Designing a minibinder against a CopG family regulator

Our target is a CopG family transcriptional regulator from a Candidatus Lokiarchaeota archaeon.

Here is its sequence: MVEKEEETQKKRITVGLDDFDHKVVNKMAINRKLSLSEVVRTIVHQWIEYNPDLLKKNYDIDFKEITDELRQESYEISLDKSLKSFEKEIIKELPEFFELVESISTEDLADHFDVDTRVIKRIMFIHGKEIKKQGLNLKLKNNVIYKEMD

We begin with this 91-residue binder: SKSEIKSLAQQAYDIVLDLDDDPAKDEIRLSEINRLRERIRRLLAEEGLEDRVPDYDYEKVLADYRKNQDAQSVALIITKYLLAVMEVVSQ

Backbone model:
Amino acid sequence: MVEKEEETQKKRITVGLDDFDHKVVNKMAINRKLSLSEVVRTIVHQWIEYNPDLLKKNYDIDFKEITDELRQESYEISLDKSLKSFEKEIIKELPEFFELVESISTEDLADHFDVDTRVIKRIMFIHGKEIKKQGLNLKLKNNVIYKEMD
Amino acid sequence: SKSEIKSLAQQAYDIVLDLDDDPAKDEIRLSEINRLRERIRRLLAEEGLEDRVPDYDYEKVLADYRKNQDAQSVALIITKYLLAVMEVVSQ
């Protein structure tokens, strides 16, 4: 498992351990002063790193391909001119939203759309023309987005 | 390398996204972005690509920011440069 940058959340899965495995993992956690989840993550990570040939041969998994996929995913708020599908949907909803409010903080708008605040700022910095095509003249100042008077 | 240039441009862009109209923090951020720009320019020159990327004037950007305290306007200028860098090194 590749550790991602600070802005990327760790993925969760739920597993049941039999009594023997649970006791072993619990004692490892105590000995190393780690949480149970930290011990399990270490075990999984070490197994994956130890078995690249088995993974490639038996499961058709290539670490280079996984690394390339993760690099592409980490560019979600990345530096390019593309207008992503979810960004297009956000921009389409902005006119109706700003009929109800004159201004909103970047954080609150991001919460409304359930996205990171950097997504909102990317839209404002790269896709400002698309916002203007929707009939809106929006300005960002002091982390507040507002309709510019005119 | 082109890979290093892409990484530096992304790092600069991450700082651009942090610009928030706080003069004390933003002037430090703009200085950091400029240090990354200088490294990008050197690496572009090593690749023979420096002349293909329109640049911005750091002193003018900083002066404009100090006059207007408008993070969005300088972010747009810097983002345009960084996009041009990415386009050139992706060819």

The site includes a target helix bearing basic R118 and K121 and hydrophobic F125 and I126. It is flanked by the target's L79 loop and by a strand carrying K139, L140 and K141. The binder meets this surface mainly with helix 1, the loop after it, and helix 4.

All mutations are in the binder. Every structure and binding effect we discuss is predicted by computation, and none is measured.

1. We start with Q72S, L76K and T79K in helix 4. Q72 and L76 rest on the target's F125, Q72 also hydrogen-bonds to the target's L140 backbone, and T79 touches its I126. The predicted loss is large, with no reliable placement of the binder. Lysines probably suit this hydrophobic patch poorly, though the shorter serine may also contribute.

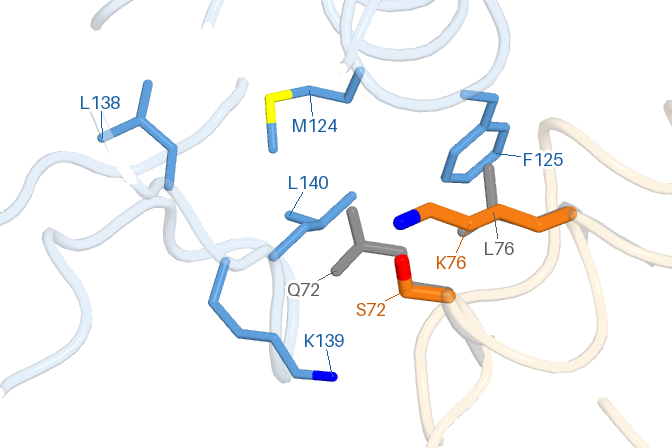
Q72S and L76K, overlaid on the earlier pose near target M124, F125 and L140, with old side chains gray, new ones orange and target residues blue. Dashes in these pictures mark polar contacts in a single prediction; some don't hold up in repeat predictions, and the text doesn't count them.

2. Next come Y13F and L19K. In helix 1, Y13 lies against target L79 and I126, while loop residue L19 hydrogen-bonds through its backbone to target K121. The modelled interface improves, and we keep both mutations. F13 retains those hydrophobic partners, which may suit a ring without a hydroxyl. K19 forms a salt bridge with target D116 but sits against the like-charged R118, and the binder's D18 loses its salt bridge to that arginine. We cannot divide the credit.

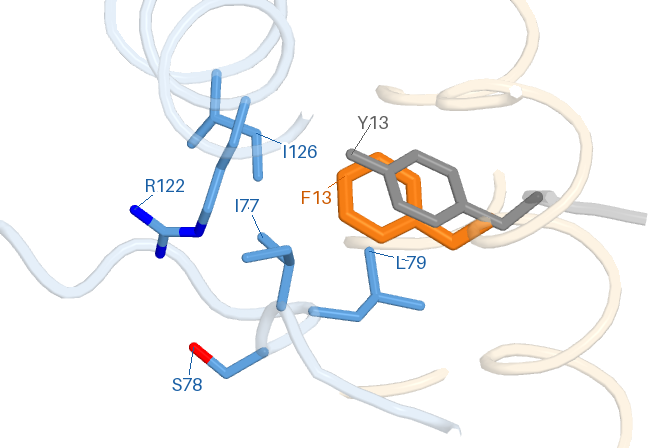
Y13F beside target L79, R122 and I126.

3. This candidate combines Q72F and V88A in helix 4. Q72 currently touches target K139 and L140 and hydrogen-bonds to the latter's backbone; V88 has no lasting contact. The calculation favors the pair, which joins the best design so far. F72 gives up the hydrogen bond but reaches target M124 and F125 as well as K139 and L140. Covering that hydrophobic surface is a plausible explanation, although an indirect effect of A88, still out of contact, remains possible.

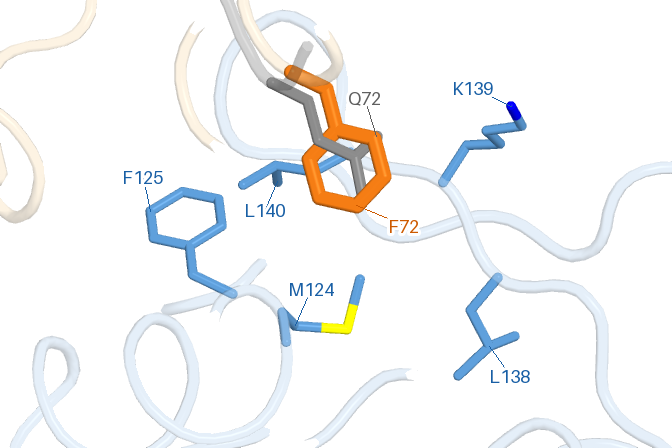
Q72F among target M124, F125, K139 and L140.

4. Staying in helix 4, we try L76R and M86L, where the old side chains lean on target F125 and L79, respectively. The predicted effect is strongly negative. Both new residues keep those partners, but R76 brings a positive charge near the target's K132. Repulsion could account for the loss, and so could a poorer fit of the branched leucine at 86.

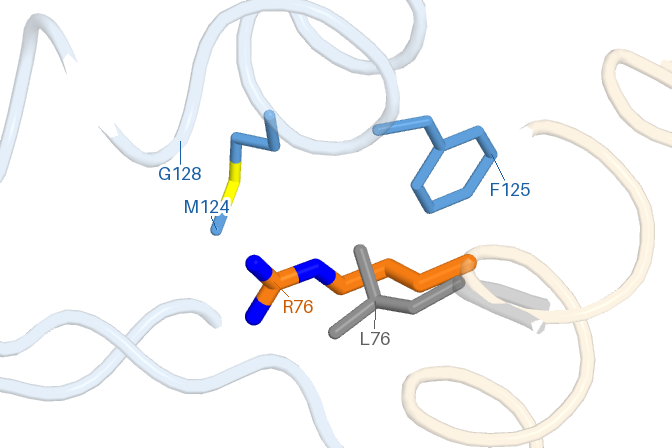
L76R near target M124, F125 and G128.

5. Now consider F13I and D20N. F13 sits against target L79 and I126, and D20, in the loop, has no steady partner. The modelled interface deteriorates sharply, leaving the binding geometry uncertain. Isoleucine is hydrophobic too, but may lack the ring's reach and flat face. Removing the loop's charge at 20 could also matter.

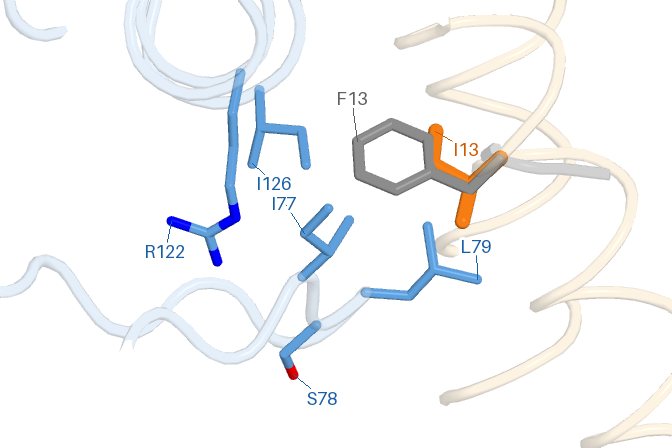
F13I with target L79, R122 and I126.

6. D18E and D20V act where helix 1 turns into the loop. D18 makes a backbone hydrogen bond to target K121, while D20 has no persistent contact. The calculation strongly disfavors this candidate and cannot settle on a pose. The contacts explain little here. Aspartate often stabilizes turns, so these replacements may disturb the local backbone.

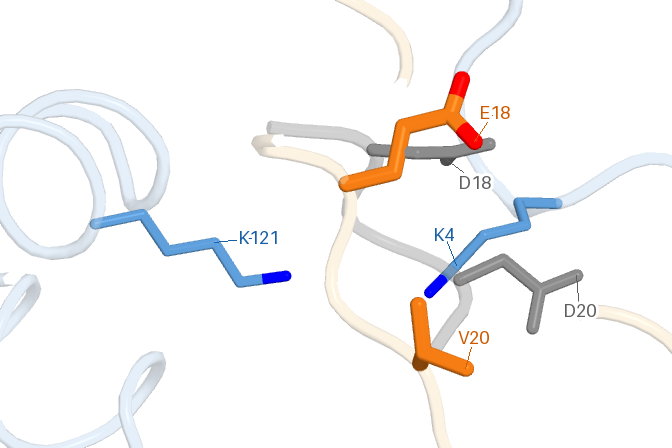
D18E and D20V, overlaid on the earlier pose near target K4 and K121.

7. With F13Y, K19L and F72Q, we restore three starting residues. F13 touches target L79 and I126, K19 pairs with target D116, and F72 spans the target's M124, F125, K139 and L140. The result is a large predicted loss. Y13 no longer reaches I126, and Q72 loses M124 and K139. L19 and Q72 regain their hydrogen bonds, so hydrophobic coverage may count for more here. Since this is the starting design plus V88A, the alanine alone seems unlikely to explain the earlier gains.

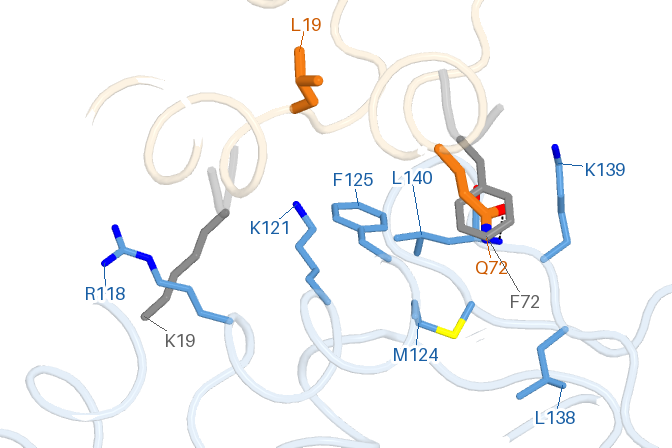
F72Q and K19L with target R118, K121, M124, F125 and L140.

8. We turn to D21Q and L83Q. Loop residue D21 touches target N143 and hydrogen-bonds to its backbone. In helix 4, L83 nestles among target L79, D80, K81 and I126. The modelled interface deteriorates greatly, and no dependable complex emerges. A polar amide at 83 probably weakens hydrophobic contact, while the longer side chain at 21 may misalign the hydrogen bond.

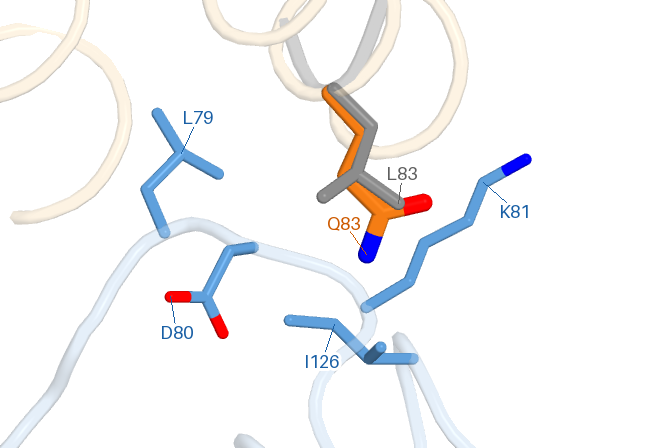
L83Q, overlaid on the earlier pose beside target L79, D80, K81 and I126.

9. Here the mutations are A9Y, K19Q and E87D. A9 in helix 1 grazes target L79, K19 bridges to target D116, and E87 in helix 4 only brushes target K81. The predicted effect is heavily negative, without a trustworthy pose. Tyrosine may crowd the space an alanine occupied, and glutamine cannot form a salt bridge, but we cannot single out a cause.

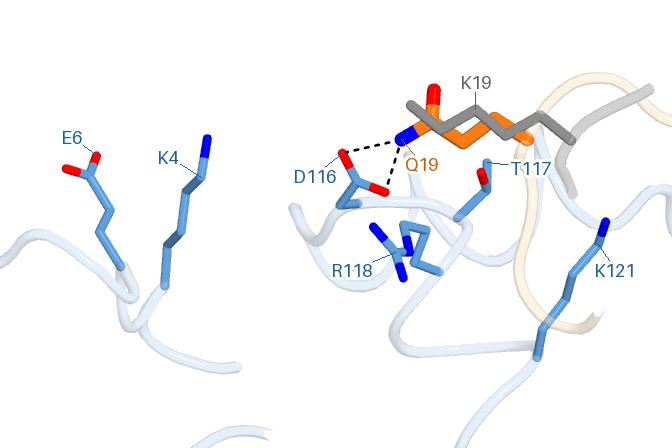
K19Q near target D116, R118 and K121.

10. Take A9F, L17Q and M86Q together. A9 lightly touches target L79, and M86 rests against it. L17, in helix 1, lies among target I77, R118, K121 and F125. We see a steep predicted loss, and the binder's position is unresolved. The glutamines put polar groups where hydrophobic contacts were, which is probably costly, and the ring at 9 may add crowding.

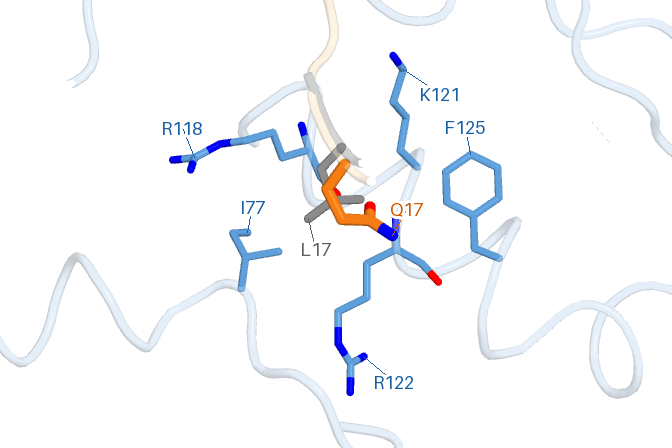
L17Q, overlaid on the earlier pose among target I77, R118, K121 and F125.

11. The pair L17M and A75F keeps both positions hydrophobic. L17 contacts target I77, R118, K121 and F125, and A75 in helix 4 also meets F125. The calculation disfavors the change. M17 touches target R118, K121 and R122 but loses I77 and F125, while F75 finds no new partner. Leucine's branched shape may fit better, or the added ring may hinder close approach.

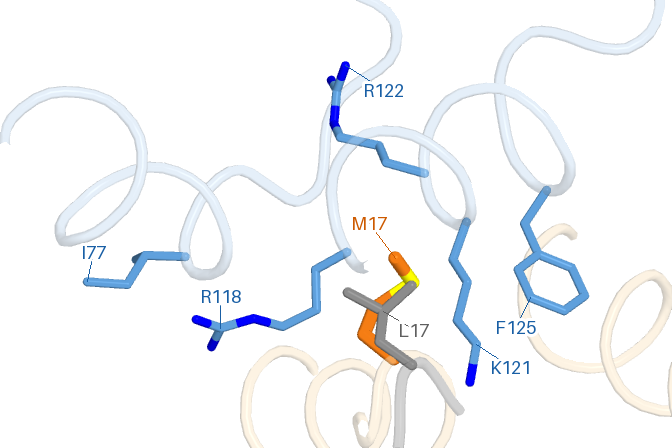
L17M among target I77, R118, K121, R122 and F125.

12. Our next mutations are A9L and L76S. A9 sits just within reach of target L79, and L76 covers part of target F125. The modelled interface deteriorates severely, with no convincing arrangement of the chains. Serine would offer F125 little hydrophobic surface, which fits the losses seen with lysine and arginine at 76. Extra bulk at 9 is another suspect.

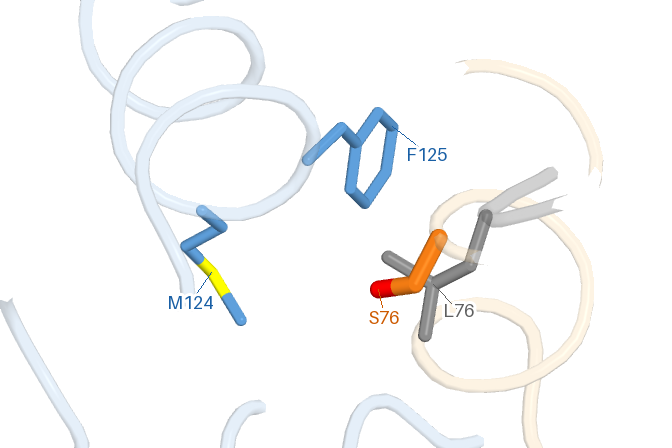
L76S beside target M124 and F125.

13. We now combine A9R, L17G and K19L. A9 skims target L79, L17 fills the space among target I77, R118, K121 and F125, and K19 pairs with target D116. A large predicted loss follows, and the pose is uncertain. Glycine removes a well-surrounded side chain and tends to loosen helices, making it a likely contributor, though the other mutations may play a part.

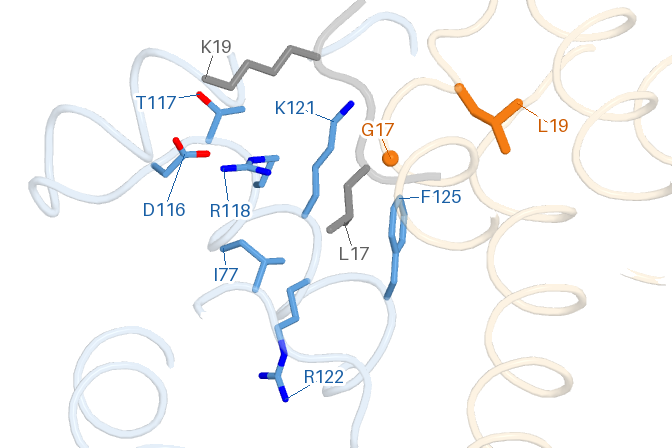
L17G and K19L, overlaid on the earlier pose near target I77, D116, R118, K121 and F125.

14. This candidate carries K19L, V74I and E87D. K19 lies between attraction to target D116 and repulsion from target R118. In helix 4, V74 has no steady contact, and E87 scarcely reaches target K81. The predicted effect is positive, so all three enter the best design so far. D87 forms a salt bridge with K81, while I74 stays off the target. The backbones of binder L19 and L17 hydrogen-bond to target K121, and that of D14 to target R118. The new salt bridge and relief of repulsion may both help. K19L and E87D also appeared in disfavored candidates, a reminder that a group's result does not judge each member.

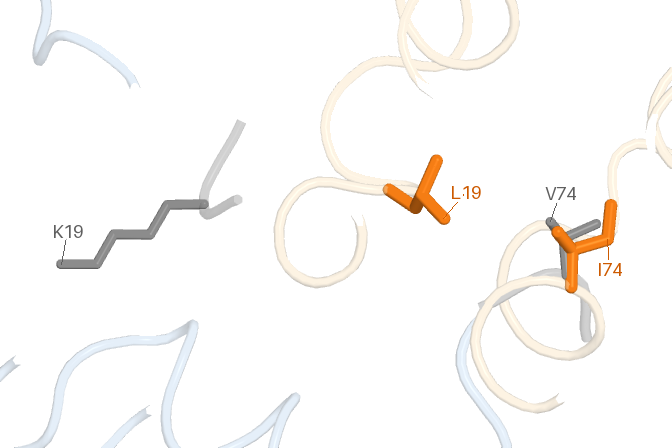
K19L and V74I, with the old binder overlaid on the new pose and no target residue close enough to draw.

15. Then we have D14E and R29K, both preserving charge. D14 in helix 1 holds target R118 through a salt bridge and a backbone hydrogen bond, while R29 in helix 2 has no regular target contact. The modelled interface is rated about the same, and we adopt neither. E14 loses the links to R118 and touches target I77 instead. Perhaps these changes offset each other.

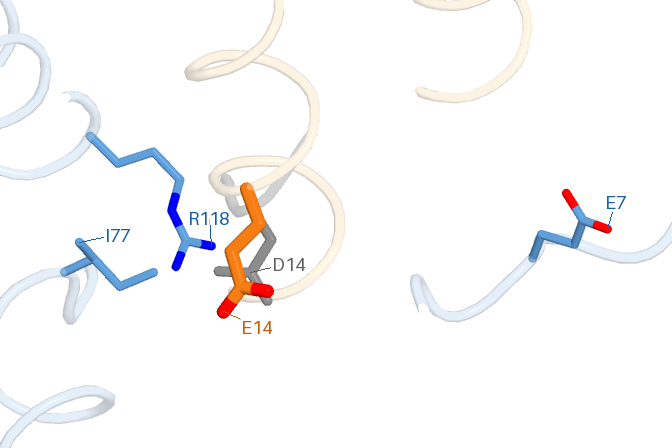
D14E near target E7, I77 and R118.

16. Consider L19Q, L83F and D87W. The L19 backbone bonds to target K121, L83 fits among target L79, D80, K81 and I126, and D87 pairs with K81. The calculation strongly disfavors the combination and offers no credible pose. Two large rings one helical turn apart may crowd the target's loop, and tryptophan cannot keep the salt bridge. Glutamine's role is unclear.

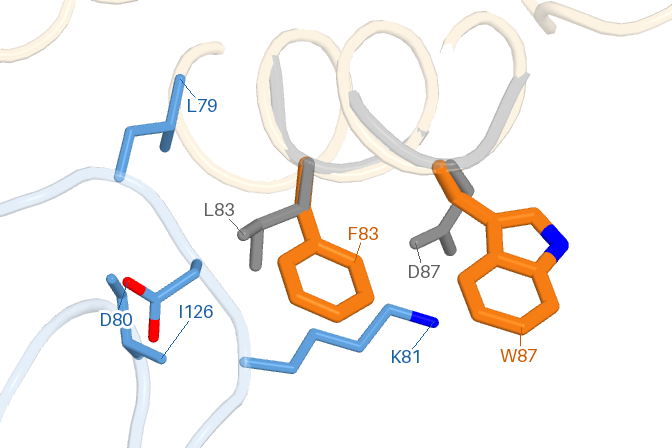
L83F and D87W, overlaid on the earlier pose beside target L79, D80, K81 and I126.

The best design overall is candidate 14: SKSEIKSLAQQAFDIVLDLDDDPAKDEIRLSEINRLRERIRRLLAEEGLEDRVPDYDYEKVLADYRKNQDAFSIALIITKYLLAVMDAVSQ

It differs from the start by Y13F, Q72F, V74I, E87D and V88A, with leucine back at 19. The predicted gain over the start is large, and the interface is modelled with confidence.

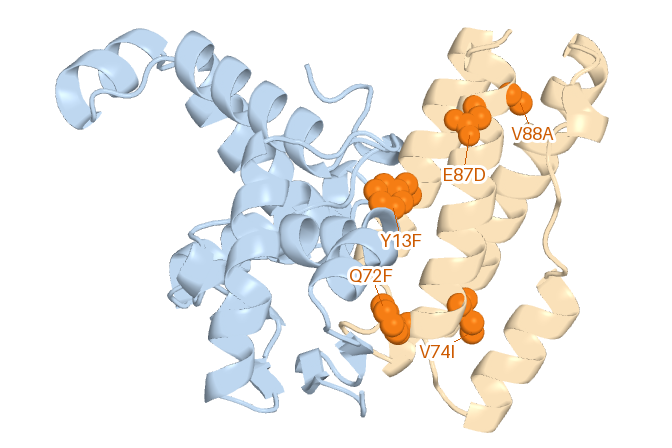
The final complex, with the target pale blue, the binder pale orange and side chains that differ from the start shown as orange spheres.

So what does this target want? The predictions favor close hydrophobic coverage of its L79, F125 and I126. On the binder, that means phenylalanine at 13 and 72, leucine at 17, 76 and 83, and support from V16, A75, T79, L82 and M86.

Around that patch, the favored design sets aspartates against the target's basic residues: D14 and D18 against R118, and D87 against K81, although glutamate at 14 appears tolerated. The binder's loop hydrogen-bonds to target K121 through the L19 backbone, and to the target's N142 and N143 region through D20 and D21.

The predictions argue against polar or charged replacements for the contacting leucines, extra bulk at 9, 75 or 83, and replacing the loop aspartates. Because these mutations all came in groups, take each preference as an inference still to be tested alone.